A glutamine lies on a strand of the DUF424 domain-containing protein from Methanocella, offering a polar amide within a site rich in greasy side chains. This protein is the target, and the binder is a nanobody of 126 residues. All structures and outcomes here are computed predictions, untested by experiment.

Target sequence: MMCVYLKVYNVGEEVLVAVCDEGLLGKEFSEGEVHLKVSMAFYGDESADYDEVVSALQDATIANLVGEQSVACAVENGFADASDVIYIEGVPHVQMVCM

Starting binder: EVQLVESGGGVVQPGGSLRLSCAASGFNFLFYVDHWVRQAPGKGPEWVSSIDAFGTLILYADSVKGRFTISRDNSKNTLYLQMNSLRPEDTALYYCARTRPRGLFVRPGSGDLDYSSQGTLVTVSS

Predicted complex (target, then binder):
């Protein structure tokens, strides 16, 4: 069962898809020089299921994903490469500029 | 035309606070990584902080970590630097700059900045 938030931004010709695991919203993580902020203003609080995330990512020109479920969805479906995933306090994050 | 216009500099006592702003226009602010860089009198540029296009990933130089906070408001096309617990060694010309996003989010190299502002002077003295 997938527990994520999904927000879609349409800005000019770009379609930005933001996805984060529900448990991470509003949290911050820090490792070395890197800080990761899982901002409610950016990721929103609207839940989505697996198929909704996949459908949104198919249309995305840019994607930003945080969390094990969110990142796994993108990698499993070929939207992101596992080698591009970074970890901050064990939290996976990947950004994609597609298209 | 691309513009980055900073404000908020001035003179402050040690231990004080200042908030710098950098207003962007002439480009799609949402799709650039932003940076603060400073240059003390007689010294070369020193990278201070970076924030990715979405405000998700943030980097700080060790010299400012815990005292400075970078943020951005994409609805206002504005980059901010909140500077707390200021020290005399923070005295410098502060400017904002942009780079295009890359796959790996790291501090910019000296040649990576694609556009930089003119700068605003911050003086920390008694």
């Amino acid at each position: 069962m997938m527990c994520v938030y999904l927000k879609v931004y349409n800005v000019g010709e770009e379609v930005l898809v933001a996805v984060c695991d529900e448990g991470l919203l509003g949290k911050e993580f820090s490792e070395g020089e890197v800080h990761l902020k899982v901002s409610m203003a950016f990721y929103g609080d609207e839940s989505a299921d697996y198929d909704e995330v996949v459908s949104a990512l198919q249309d995305a020109t840019i994607a930003n994903l945080v969390g094990e479920q969110s990142v796994a969805c993108a990698v499993e479906n070929g939207f992101a490469d596992a080698s591009d995933v970074i970890y901050i306090e064990g939290v996976p994050h990947v950004q994609m500029v597609c298209m | 035309e691309v513009q980055l216009v900073e404000s908020g500099g001035g003179v402050v006592q040690p231990g004080g606070s200042l908030r710098l702003s950098c207003a962007a226009s002439g480009f799609n602010f949402l799709f650039y990584v932003d940076h603060w860089v400073r240059q003390a009198p007689g010294k070369g540029p020193e990278w201070v902080s970076s924030i990715d296009a979405f405000g998700t990933l943030i980097l700080y130089a060790d010299s400012v970590k815990g005292r400075f906070t970078i943020s951005r408001d994409n609805s206002k096309n504005t980059l901010y630097l909140q500077m707390n617990s200021l020290r005399p060694e923070d005295t410098a010309l502060y400017y904002c700059a942009r780079t295009r996003p890359r796959g790996l989010f790291v501090r910019p190299g000296s040649g990576d900045l694609d556009y930089s502002s003119q700068g605003t002077l911050v003086t920390v003295s008694s």

Numbering runs sequentially along each chain and follows no antibody scheme. The glutamine, target Q95, forms a hydrogen bond with binder D52. Nearby, binder F54 rests against target L16, F42 and I62, while the backbones of binder T56 and I58 pair with target strand residues K37 and H35. Each trial makes substitutions in the best binder so far, called the reference.

## Trial 1: L104F

The L104F substitution is predicted to leave affinity for the target about the same. Binder L104 only grazes target I86, and the phenylalanine makes similarly faint contact with target D84. The larger ring apparently finds little extra surface to bury. The starting design remains the reference.

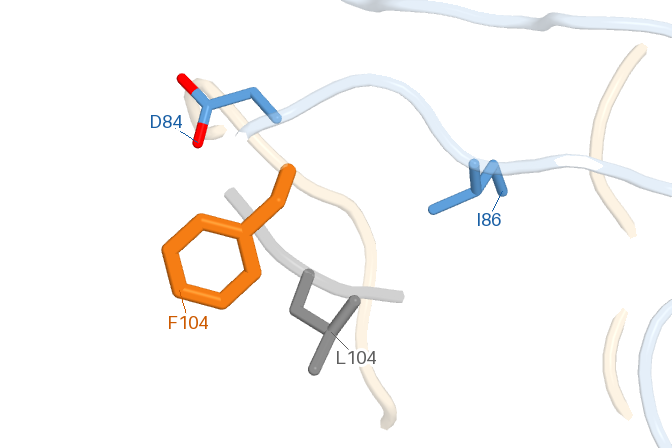
L104F beside target D84 and I86, with the old side chain gray, the new one orange and target residues blue. Here and below, any dashes link polar atoms that lie close in one sampled model; the text counts only contacts that most of the models share.

## Trial 2: D52S/F54H

Judged against the reference, D52S/F54H confers diminished predicted binding. The original residues supply the hydrogen bond to target Q95 and the packing against target L16, F42 and I62. The variant cannot be placed reliably, so its contacts are unknown. Either the lost carboxylate or the more polar ring could be responsible, and neither substitution is kept.

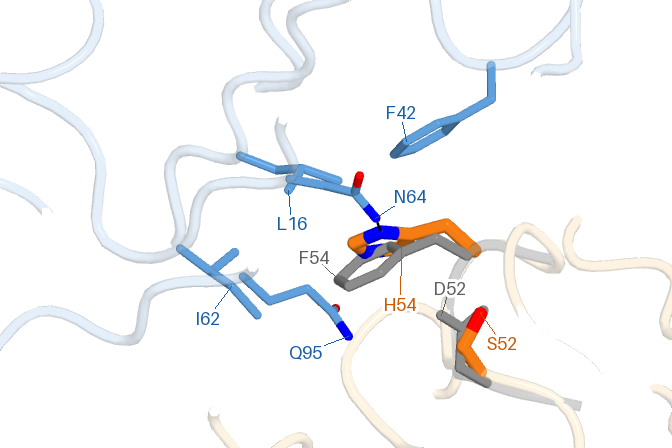
D52S/F54H with target L16, F42, I62, N64 and Q95.

## Trial 3: G55Q/L59P

Per the model, G55Q/L59P probably lowers affinity sharply. Binder G55 lightly brushes target K37, and binder L59 lies against target E33 and V34; the variant has no dependable placement. Proline may distort the segment that pairs with the target strand, or glutamine may disfavor a turn that glycine permits. The reference stands.

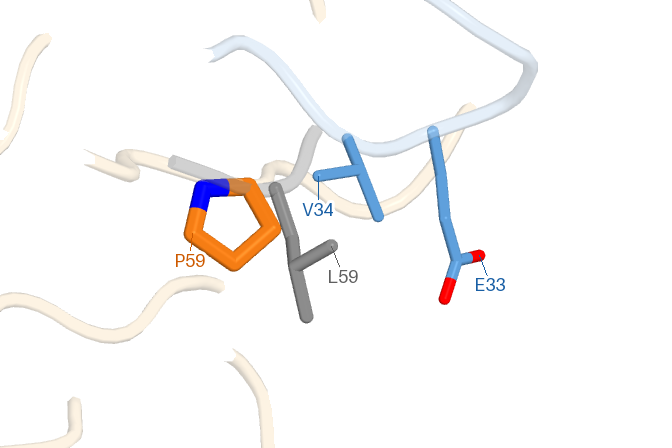
L59P with target E33 and V34.

## Trial 4: L57N/L104I

The L57N/L104I variant is predicted to associate far less readily than the reference, and is dropped. Binder L57 nestles against target L36, I86 and H93, whereas binder L104 hardly reaches I86. How the variant sits is uncertain. A polar amide in a largely hydrophobic recess is the likelier cause, although the substitutions are not tested separately.

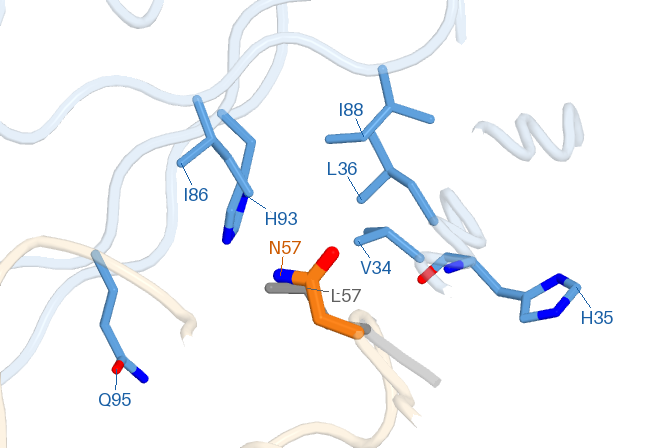
L57N among target residues including L36, I86, I88 and H93.

## Trial 5: T56Q

Put simply, T56Q is expected to leave the binder sticking about as tightly as before. The threonine forms hydrogen bonds with target Y43 and N64. Glutamine instead bonds to target S39 and leans on F42, while the backbone bond to target K37 persists. The new contacts seem to balance those lost, and threonine stays.

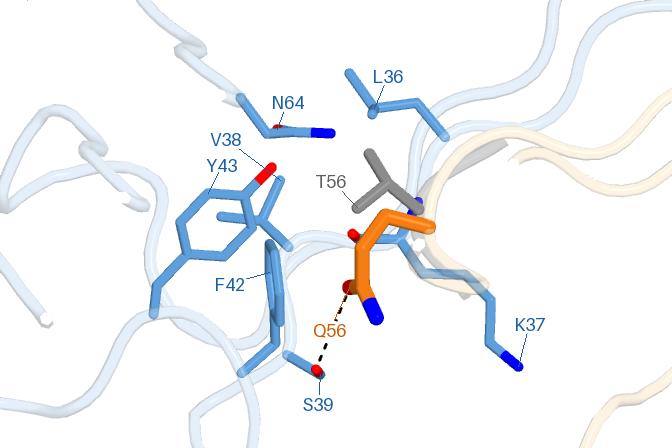
T56Q with target K37, S39, F42, Y43 and N64.

## Trial 6: F54V/T56S

The F54V/T56S pair largely spares predicted affinity. Valine still meets target L16 and F42, though no longer I62, and serine keeps the bonds to target Y43 and the K37 backbone. Elsewhere, binder L30 shifts from target V11 to Y9, binder N28 reaches target V11, and binder F31 reaches target L16. Binder D52 loses its bond to target Q95. Smaller residues of similar chemistry appear tolerable, perhaps because their neighbors adjust. The reference is unchanged.

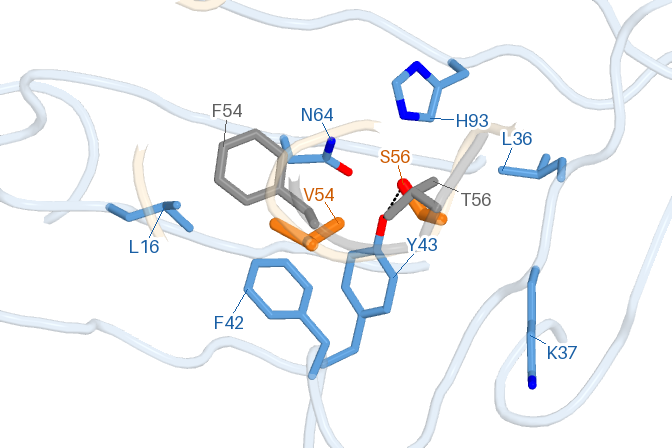
F54V/T56S with target L16, K37, F42, Y43 and N64.

## Trial 7: F54E

Compared with the reference, F54E confers greatly diminished binding in the prediction, and is discarded. Phenylalanine covers target L16, F42 and I62, whereas the glutamate variant has no trustworthy bound arrangement. Since valine is tolerated alongside T56S, the cost probably comes less from losing the ring than from bringing a charge onto a hydrophobic patch.

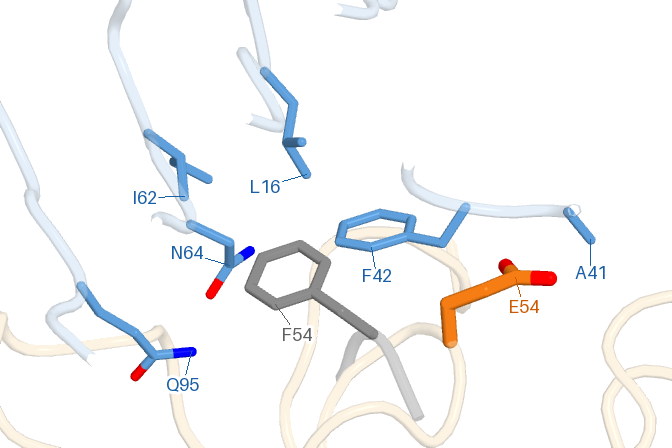
F54E with target L16, F42, I62, N64 and Q95.

## Trial 8: F31R

According to the model, F31R probably boosts affinity. Phenylalanine lies against target V11, E14 and I62, but cannot answer the charge of E14. Arginine forms a salt bridge with that glutamate, packs along it and target V97, and donates a hydrogen bond to the backbone of target C98. Binder N28 also gains a bond to target E14. A long, positive side chain seems to suit this mixed surface, and the variant becomes the reference.

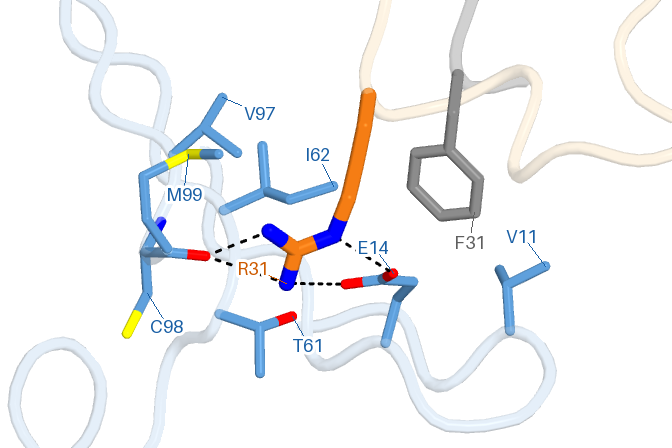
F31R with target V11, E14, I62, V97 and C98.

## Trial 9: T56H

The T56H variant is computed to associate much less readily than the reference. Histidine keeps the bonds to target N64 and the K37 backbone, bonds to target H93 in place of Y43, and presses against target L36, F42, Y43 and N64. The bond between binder D52 and target Q95 disappears. These plentiful contacts may reflect crowding by a rigid ring, which small serine and flexible glutamine could avoid. Threonine is retained.

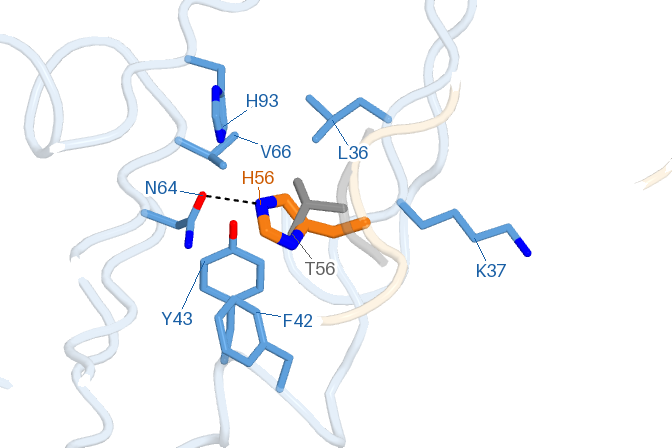
T56H with target L36, K37, F42, Y43, N64 and H93.

## Trial 10: P101H

In plain terms, P101H is predicted to make the binder stick more tightly. Proline only skims target V97. Histidine lies against both V97 and target Q95 and forms a hydrogen bond with the latter, although binder L59 loses touch with target E33. The imidazole plausibly serves both the polar and the nonpolar neighbor. H101 joins R31 in the reference.

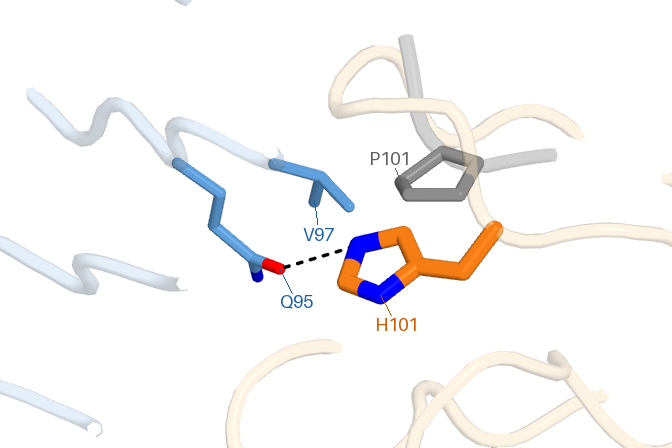
P101H with target Q95 and V97.

## Trial 11: L59E/L104W

The L59E/L104W pair compromises predicted affinity and is set aside. Glutamate preserves the leucine's contact with target V34 but brings a negative charge close to target E33, which also loses its contact with binder W47. Tryptophan at binder position 104, like leucine, scarcely meets target I86. Charge repulsion is a reasonable explanation, though this trial does not isolate it.

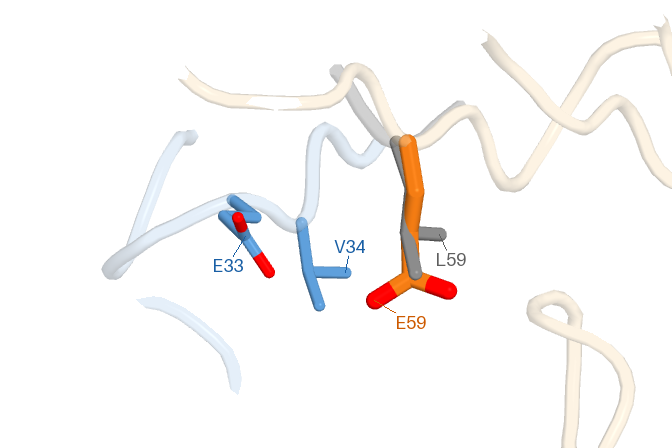
L59E with target E33 and V34.

## Trial 12: D52N

Relative to the reference, D52N confers much weaker modelled binding. Yet asparagine bonds to target Q95, as aspartate does. Binder T56 trades its hydrogen bond to target Y43 and its contact with H93 for packing against F42 and Y43, and binder L59 regains target E33. These shifts do not readily explain so large a loss; the charge itself may matter. Aspartate stays.

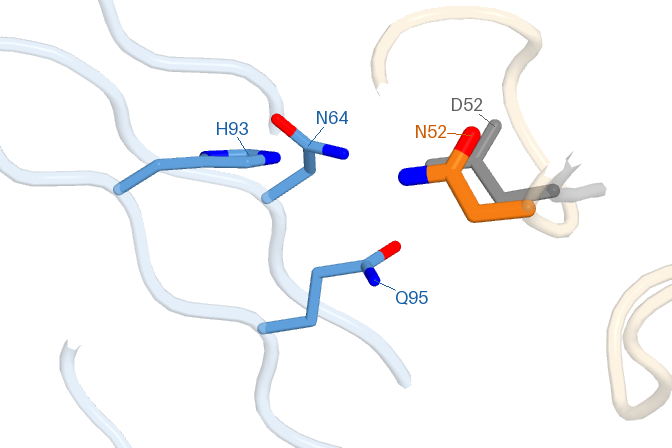
D52N with target N64, H93 and Q95.

## Trial 13: L30K/L104K

Per the model, L30K/L104K probably lowers affinity severely. Binder K30 keeps the leucine's contact with target V11, and binder K104 replaces a glancing contact with target I86 by a salt bridge to D84. However, binder N28 loses its bond to target E14, and binder R31 lets go of target V97 and C98. Disturbance of this loop may outweigh the new ion pair. Neither lysine is carried forward.

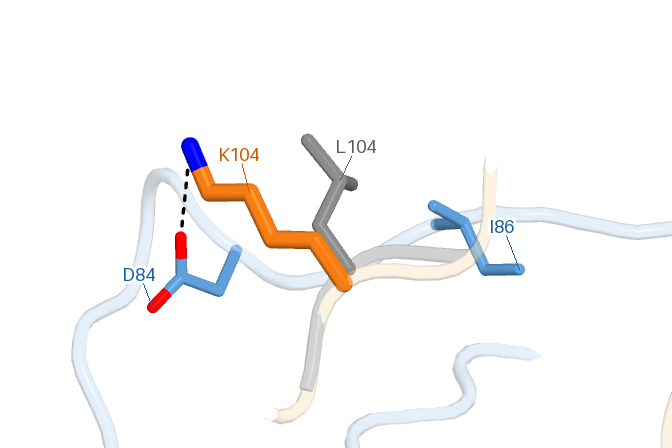
L104K with target D84 and I86.

## Trial 14: L104T/G109R

The L104T/G109R variant is expected to associate more readily than the reference. Where leucine merely brushes target I86, threonine settles against it and forms a hydrogen bond with the backbone of target Q95. Binder position 109 makes no lasting target contact as either glycine or arginine. Meanwhile, binder T56 and L57 lose contact with target H93 and L36, respectively. The contacts point toward threonine, but an indirect contribution from arginine cannot be excluded. Both enter the reference.

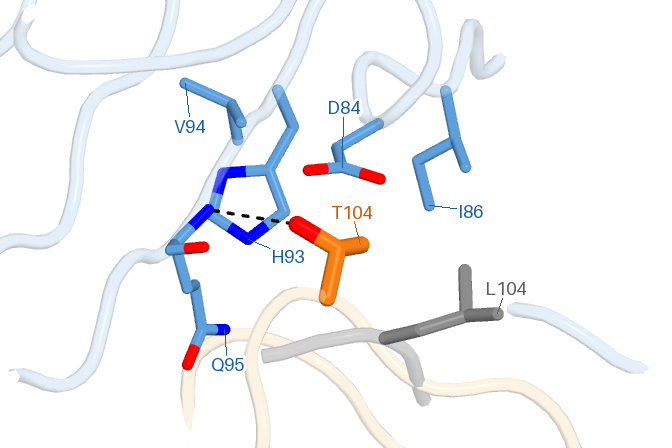
L104T with target D84, I86, H93, V94 and Q95.

## Trial 15: R102S

Simply put, R102S is predicted to make the binder stick less tightly. Arginine only grazes target V97, and serine has no persistent target contact. Although binder L57 regains target L36, binder T104 loses its hold on target I86 and the Q95 backbone. Arginine may therefore help shape the loop that presents T104, and it is retained.

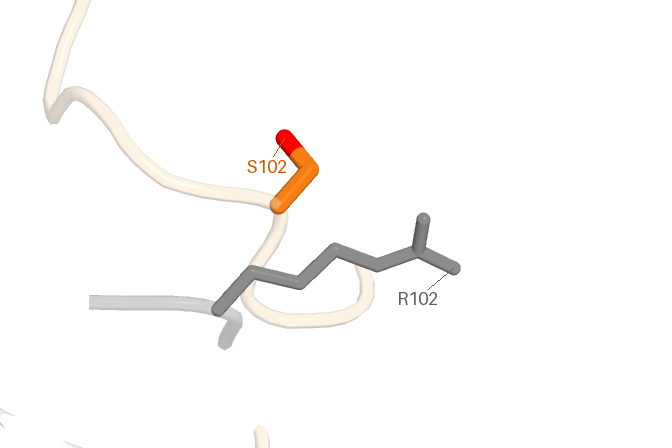
R102S, with no target residue near enough to be drawn.

## Trial 16: D52E/G103R

The D52E/G103R pair greatly compromises computed affinity. Glutamate gives up the aspartate's hydrogen bond and only skirts target N64 and Q95. Arginine forms a salt bridge with target D84, where glycine faintly touches target Q95 and V97. Binder L30 gains contact with target E14 and L16, binder R31 exchanges target V97 for I62, and binder T56 loses its bond to target N64. Either longer side chain could be displacing its neighbors. The reference stands.

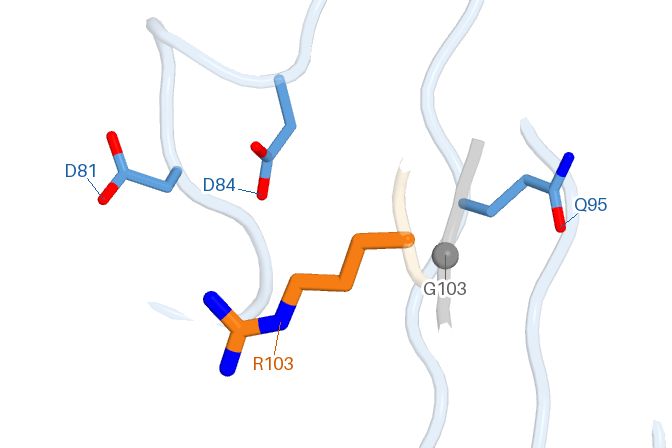
G103R with target D81, D84 and Q95.

## The final design and the target's preferences

The best design overall comes from trial 14 and carries F31R/P101H/L104T/G109R. It is predicted to bind far better than the starting design, and its interface is modelled with confidence.

Final binder: EVQLVESGGGVVQPGGSLRLSCAASGFNFLRYVDHWVRQAPGKGPEWVSSIDAFGTLILYADSVKGRFTISRDNSKNTLYLQMNSLRPEDTALYYCARTRHRGTFVRPRSGDLDYSSQGTLVTVSS

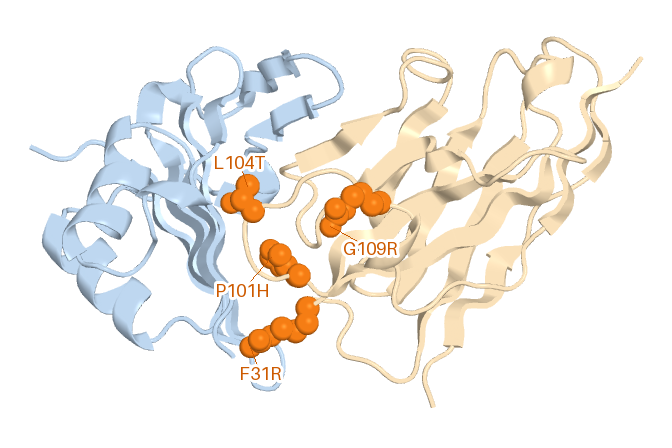
The whole final complex, with the target pale blue, the binder pale orange and side chains that differ from the start as orange spheres.

The predictions favor a binder that pairs its backbone with the target, through binder T56, I58 and Y60 against target K37, H35 and E33, and surrounds that pairing with hydrophobic side chains. Binder position 54 suits a nonpolar residue facing target L16, F42 and I62. Leucines appear to suit binder positions 57 and 59, although that evidence comes from paired substitutions. Position 56 accepts a small or flexible polar residue. At position 52 aspartate is favored, for reasons its hydrogen bond alone does not explain.

Around this core, the predictions favor side chains that combine packing with a polar bond: binder R31 at target E14, binder H101 at target Q95 and V97, and binder T104, tested only with R109, at target I86 and the Q95 backbone. Binder R102 is preferred to serine despite its slight contact.

They disfavor a negative charge at binder position 54, histidine at 56 and asparagine at 52. Less certainly, they disfavor a polar residue at 57 and proline or glutamate at 59, where target E33 already has an oppositely charged partner in binder R107. A new salt bridge is not enough on its own: both variants that form one with target D84 lose contacts elsewhere and are predicted to bind far more weakly.